The surface this 76-residue minibinder covers is a patch of helices and loops, mixing nonpolar, polar and charged side chains, on a nucleotidyltransferase family protein from Alphaproteobacteria.

Target sequence: MTPGEVEALVQRLAPDLDAFAAPWSLIGSGALILLGVPLEDAADLDVVTGVDGAQRLRAAWSGWLEAGEAKAPDGPFRSADFARYLTPWGPVEVMGGLKVRGRLLDVPVGVPPAAEQLRILKLFGRPKDLDKAARLEAWLAAG

Starting binder: MSEAEKLFRKIFREYNRNGASEEFKKLFEELKEKHPEEYKEILDAVDNGSEFSSSNKRLYIQIEVLLRVYLYYFEQ

Here is the predicted structure of the unmutated complex.
């Protein structure tokens, strides 16, 4: 998704997120785009919510649910309820009850500020997360 | 750039430095008081999905995201 596609996707889905997934948060490249970080694209929109919120979204978005839920563990984090949706406006990942090293991730509501996004990227710690963290640090220093 | 858009950028800068701080709250209260038409347009986008009329649509989308944060923490 281009930056414009990310923005449109969020505007289209935010009412459903408010209705079914509150409190919800955005992390990852889509969130950084919304913060004005000059990323070229995002593969999907990454939503963090509670287990109950994730379950309500499964009911509301059942027609978009991507088949096959087996996803190998990727770094030090796991969701109690993980789902990927192929919406008409772009792909969305929903992480219900997201934990890092066995502890629920404490994530500010909405689009967490740049300092929090940086903290989260470093906690995830995959090479691609650390690359984004470096880009985010450079952006913060410039601005 | 309009006076409202200057305030949007000030809110955005405060948020990225300090999060949903008391200063962030005060800046949104200033937006509501001094720029009620712009505030209403952003609130309508939150409530009803209305499109923005401004040529600077990206800045409005960004501030709409921050209005959701403001409403969550300070208007309950």
């Amino acid at each position: 998704m281009t930056p414009g596609e990310v923005e449109a996707l969020v505007q289209r889905l935010a009412p459903d997120l408010d209705a079914f997934a509150a409190p919800w948060s955005l992390i990852g490249s889509g969130a950084l785009i919304l913060l004005g970080v000059p990323l070229e694209d995002a593969a999907d929109l990454d939503v963090v919510t509670g287990v109950d919120g994730a379950q309500r979204l499964r009911a509301a978005w059942s027609g978009w649910l991507e088949a096959g839920e087996a996803k190998a563990p990727d770094g030090p984090f796991r969701s109690a309820d993980f789902a990927r949706y192929l919406t008409p406006w772009g792909p969305v990942e929903v992480m219900g009850g997201l934990k890092v090293r066995g502890r629920l991730l404490d994530v500010p509501v909405g689009v967490p500020p740049a300092a929090e996004q940086l903290r989260i990227l470093k906690l995830f710690g995959r090479p691609k997360d650390l690359d984004k963290a470096a880009r985010l640090e450079a952006w913060l220093a410039a601005g | 750039m309009s006076e409202a858009e200057k305030l949007f950028r000030k809110i955005f800068r405060e948020y990225n430095r300090n999060g949903a701080s008391e200063e962030f709250k005060k800046l949104f209260e200033e937006l509501k008081e001094k720029h009620p038409e712009e505030y209403k347009e952003i609130l309508d986008a939150v409530d009803n999905g209305s499109e923005f009329s401004s040529s600077n649509k990206r800045l409005y989308i960004q501030i709409e995201v921050l209005l959701r944060v403001y409403l969550y923490y300070f208007e309950q």

Every structure and every effect on binding here is computed, not measured. Each variant is compared with the parent sequence, meaning the best design up to that point.

## Variant 1

Problem: Where does the variant with F52H and Y73I stand against the parent sequence?

Solution: About level in predicted binding, so the starting design stays. The swaps replace aromatic side chains in a binder loop and in helix 4. Neither design can be placed reliably on the target, leaving no contacts to compare.

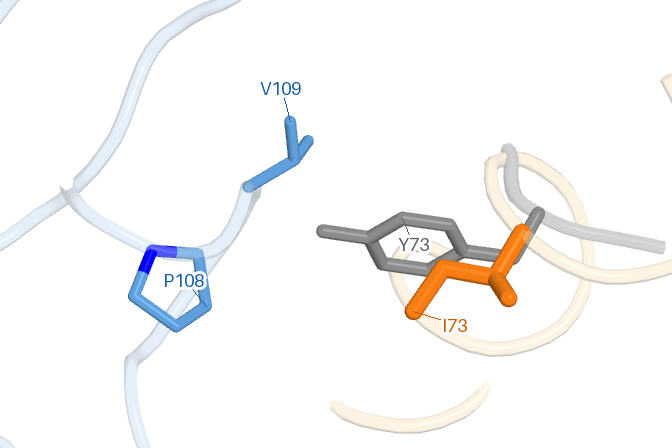
Y73I near target P108 and V109, with the old side chain gray, the new one orange and target residues blue. The close-ups each come from a single predicted structure, whose polar contacts are dashed; the description keeps to bonds found in a majority of the models.

## Variant 2

Problem: Would N16M and R58N help or hurt the interaction?

Solution: They are predicted to hurt and are dropped. Binder helix 1 trades an amide for a nonpolar chain, and helix 4 loses a positive charge. With the binding arrangement still uncertain, contacts cannot explain the decline.

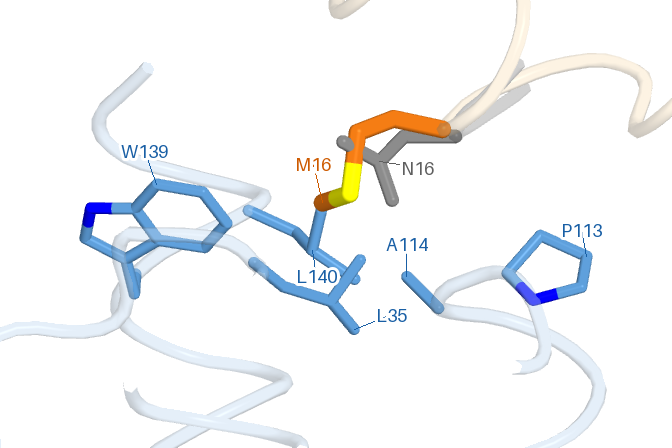
N16M with target L35, P113, A114, W139 and L140.

## Variant 3

Problem: How would R58K and V69L change engagement with the target?

Solution: They weaken modelled engagement, and the parent sequence stays. Both helix 4 swaps are conservative, keeping a positive charge at 58 and a nonpolar chain at 69. Neither complex is reliable enough to suggest a cause.

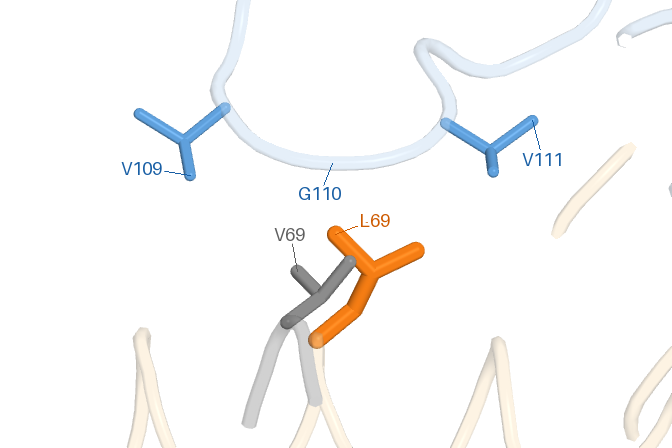
V69L beside target V109, G110 and V111.

## Variant 4

Problem: If we make N16Q and V65L, do we lose affinity?

Solution: No, predicted affinity rises greatly, and both swaps are carried forward. The previously unplaced binder now settles on the target. In helix 1, Q16 rests against target L35 and hydrogen-bonds to its backbone, while its own backbone bonds to that of target A114. In helix 4, L65 meets target L34. Each side chain gains a carbon, which may supply the reach these contacts need, though neither swap can be credited alone.

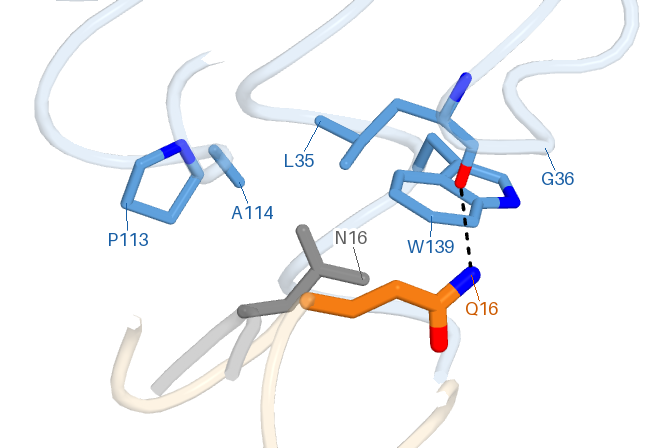
N16Q among target L35, G36, P113, A114 and W139.

## Variant 5

Problem: Where do K57R and I63M leave the binder relative to the parent sequence?

Solution: Far behind in predicted binding, so this helix 4 pair is dropped. Binder K57 only grazes target Q11, whereas R57 hydrogen-bonds to it, and binder R58 gains a bond to the backbone of target I33. Position 63 has no lasting contact either way. However, binder Y15 and Q16 lose their packing against target V111 and L35, respectively. Those helix 1 losses may outweigh the gains.

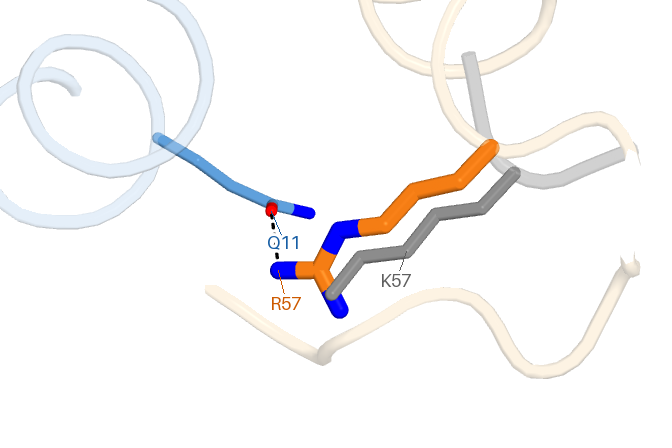
K57R beside target Q11.

## Variant 6

Problem: Would S55G and I61V help or hurt?

Solution: They help predicted binding, and both join the parent sequence. Binder loop position 55 has no steady hold on the target before or after, and V61 in helix 4 lies against target Q11 as I61 does. Elsewhere, binder Q16 now reaches target W139, and binder L65 reaches target V10. A more flexible loop, a smaller side chain or both may let the helices seat more closely.

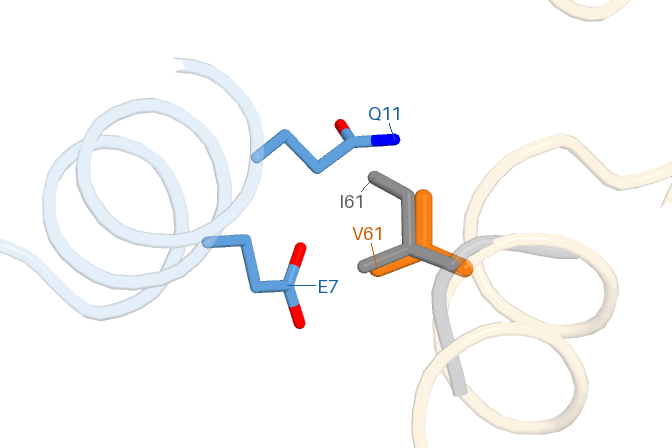
I61V with target E7 and Q11.

## Variant 7

Problem: How would F12H and V61I alter engagement?

Solution: They sharply weaken computed engagement and are discarded. In helix 1, F12 lies against target L35 and G36, while the more polar H12 instead hydrogen-bonds to the L35 backbone. I61 still meets target Q11, but binder Y15 loses its packing with target L35, and binder L65 loses target V10. The V10 contact comes and goes with valine at 61, hinting that less bulk there helps, although other swaps accompany it each time.

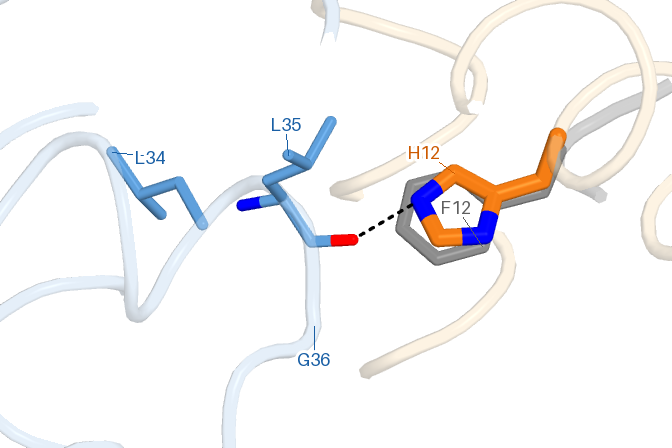
F12H beside target L34, L35 and G36.

## Variant 8

Problem: Do F12N and E64Q cost affinity?

Solution: Yes, predicted affinity falls steeply, so neither is kept. The small, polar N12 loses the packing of F12 against target L35 and G36. In helix 4, E64 hydrogen-bonds to target Q11, which the neutral Q64 only brushes. Binder Y15 slips off target L35 and P112, and binder Q16 loses its bond to L35. New contacts, including those from binder S50 and F52 to target Q11, apparently cannot compensate.

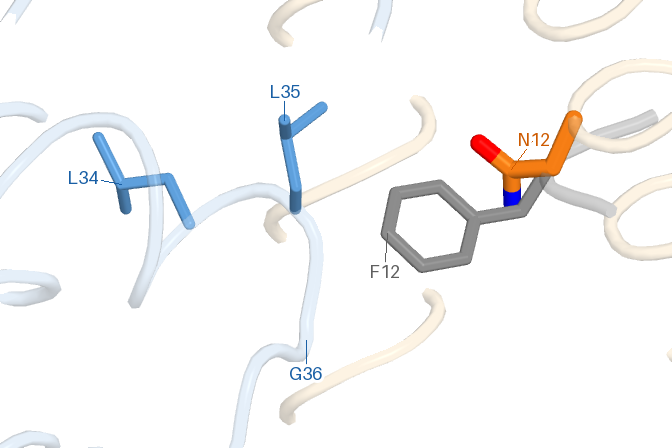
F12N beside target L34, L35 and G36.

## Variant 9

Problem: Where does the variant with R17K and E64P stand?

Solution: Far behind the parent sequence in predicted binding, and it is set aside. R17 in helix 1 leans on target L140 and bonds to its backbone, and E64 bonds to target Q11. Neither replacement holds a steady contact. Binder Y15 and Q16 also lose packing with target P112 and L35, respectively. Lysine's shorter reach may matter, and proline may distort helix 4.

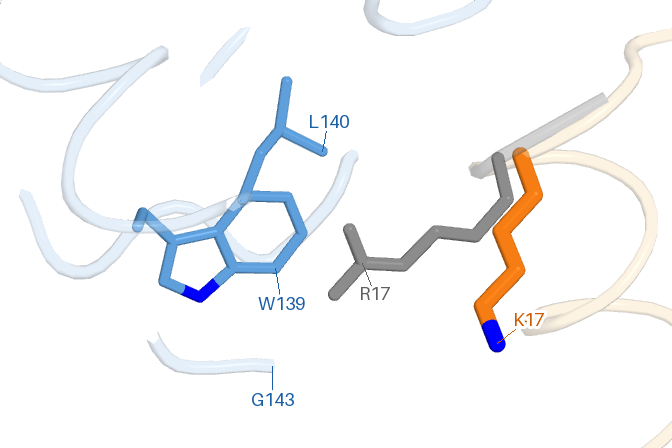
R17K near target W139, L140 and G143.

## Variant 10

Problem: Would F12D and E64R help or hurt the interaction?

Solution: They are predicted to hurt badly and are dropped. In the parent sequence, F12 covers target L35 and G36 and E64 bonds to target Q11, but the variant has no dependable placement. Putting a charge beside a leucine and reversing the charge at 64 are both plausible causes.

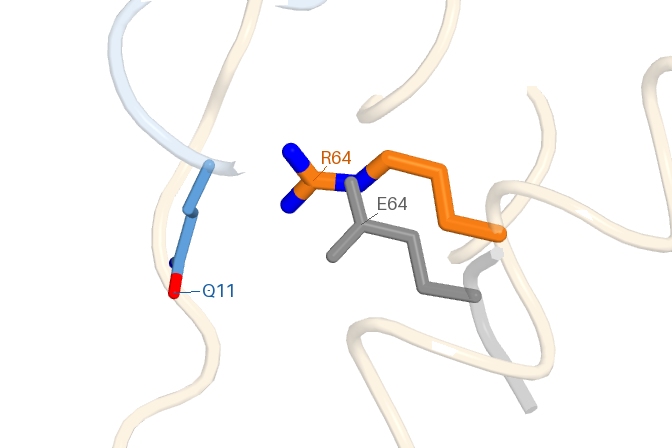
E64R beside target Q11.

## Variant 11

Problem: What would R17I and R68E do to engagement?

Solution: They greatly weaken modelled engagement, so the parent sequence stays. Isoleucine has no side-chain donor to replace the bond from R17 to the backbone of target L140. In helix 4, R68 lies against target D18 and W24 and forms a salt bridge with D18, which glutamate would probably repel. This remains inference, since the variant's position on the target is uncertain.

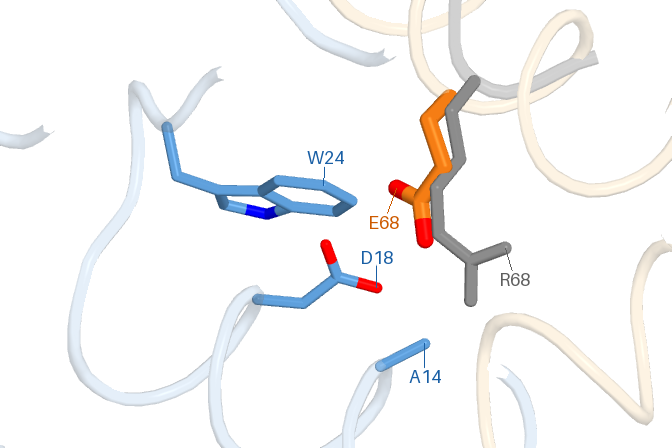
R68E with target A14, D18 and W24.

## Variant 12

Problem: If we make Q16Y and Y72E, do we lose affinity?

Solution: Yes, expected affinity drops sharply, and both swaps are discarded. Q16 fits among target L35, A114 and W139, while Y72 in helix 4 covers target P23 and V109. The variant finds no convincing fit. Tyrosine may be too bulky at 16, and glutamate may suit the nonpolar neighbours of 72 poorly.

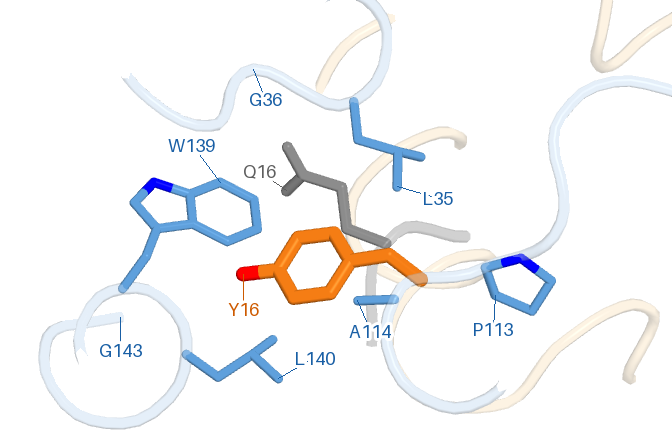
Q16Y among target L35, G36, P113, A114, W139, L140 and G143.

## Variant 13

Problem: Where do F12L and K57R put the binder relative to the parent sequence?

Solution: Ahead in predicted binding, and both are carried forward. L12 stays nonpolar but only grazes target L35, giving up the fuller packing of F12. R57 hydrogen-bonds to target Q11, where K57 has no steady contact. Binder R58 and Q62 also gain bonds to the backbones of target I33 and L34, respectively. K57R fares poorly alongside I63M in an earlier parent sequence, so that loss probably reflects its partner swap or its surroundings.

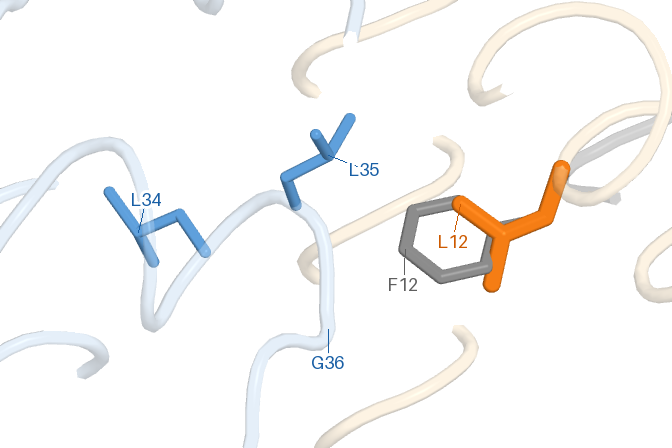
F12L beside target L34, L35 and G36.

## Variant 14

Problem: Would F52Y and Q62E help or hurt?

Solution: They hurt predicted binding greatly and are not kept. Binder loop residue F52 merely brushes target Q11, while Q62 in helix 4 bonds to the backbone of target L34. The variant cannot be placed with confidence. Glutamate lacks glutamine's hydrogen-bond donor, a possible cause, though F52Y may contribute.

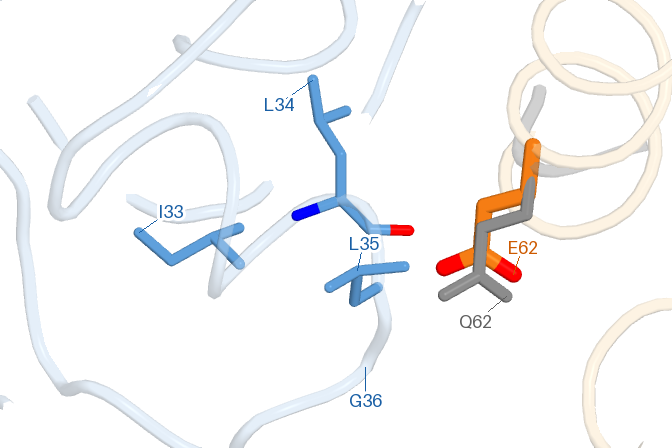
Q62E near target I33, L34, L35 and G36.

## Variant 15

Problem: How would Y15M and R58L change engagement?

Solution: They weaken computed engagement, so the parent sequence stays. Y15 in helix 1 nestles against target L35, P112 and P113 and bonds to the backbone of target V111, whereas M15 keeps only L35. L58 still touches target E7 but lacks the salt bridge R58 makes with it and the bond to the backbone of target I33. New contacts from binder L12 to target L35, and from binder Q62 to target I33 and L34, may soften the loss.

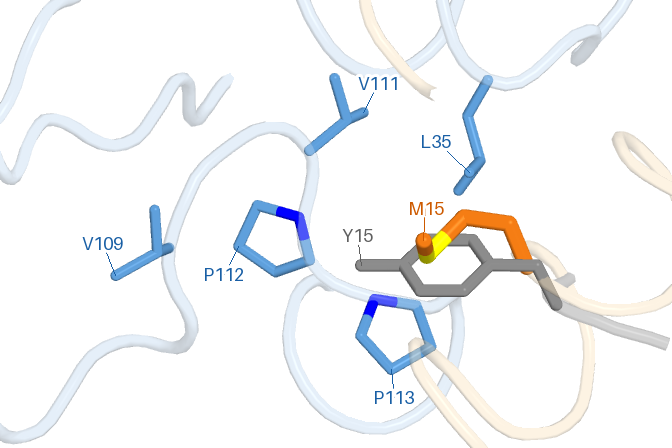
Y15M with target L35, V109, V111, P112 and P113.

## Variant 16

Problem: Do we give up affinity with L65T and R68H?

Solution: Yes, predicted affinity falls a long way, and the pair is dropped. L65 spans target V10, L34 and V111, while the smaller, polar T65 reaches only V111. H68 still lies against target W24 but makes a hydrogen bond to target D18 in place of the salt bridge. Thinner nonpolar packing and weaker charge pairing may both contribute.

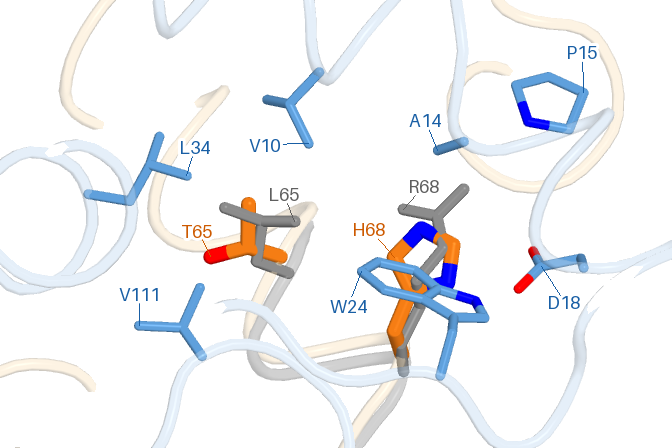
L65T and R68H with target V10, A14, P15, D18, W24, L34 and V111.

## Variant 17

Problem: Where does the variant with Q16N and K26E stand?

Solution: Far behind the parent sequence in predicted binding, and it is not kept. N16 retains the contacts of Q16 with target L35 and W139 but loses the backbone-to-backbone bond with target A114. Binder R58 also loses its bond to target I33. The shorter amide may shift the binder's seating. Position 26 in helix 2 has no steady target contact either way, yet its charge reversal could matter too.

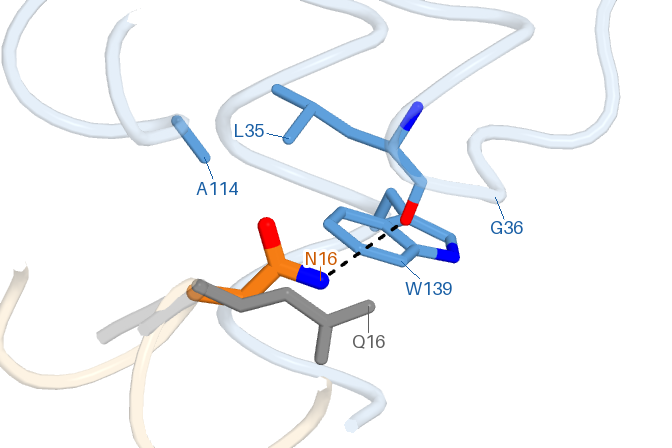
Q16N among target L35, G36, A114 and W139.

## What this target wants

The best design overall is variant 13, carrying F12L, N16Q, S55G, K57R, I61V and V65L. Its predicted binding is far better than that of the start, and its interface is modelled with confidence.

Final binder: MSEAEKLFRKILREYQRNGASEEFKKLFEELKEKHPEEYKEILDAVDNGSEFSSGNRRLYVQIELLLRVYLYYFEQ

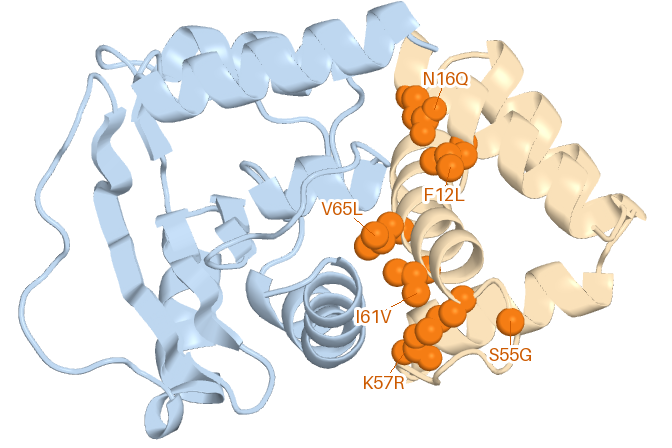
The whole final complex, with the target pale blue, the binder pale orange and side chains that differ from the start as orange spheres.

The predictions favor an interface carried by binder helices 1 and 4, although paired swaps make each single preference an inference. On helix 1, they favor tyrosine at 15 against target L35, P112 and P113, glutamine at 16 between target L35 and W139, and arginine at 17 reaching target G143. Each also hydrogen-bonds to the target's backbone. Nearby position 12 does best when nonpolar.

On helix 4, they favor leucine at 65 for target V10, L34 and V111, a compact valine at 61 against target E7 and Q11, and tyrosine at 72 over target V109. Arginines at 58 and 68 pair with the target's acidic E7 and D18. Binder R57 and E64 hydrogen-bond to target Q11, and the amide of binder Q62 suits the backbone of target L34.

The predictions argue against polar or charged residues at binder position 12, losing the ring at 15, shorter or bulkier residues at 16, proline or a positive charge at 64, a small polar residue at 65, and acidic side chains at 62, 68 or 72. They also favor keeping the packing of Y15 and Q16 intact over adding a hydrogen bond elsewhere.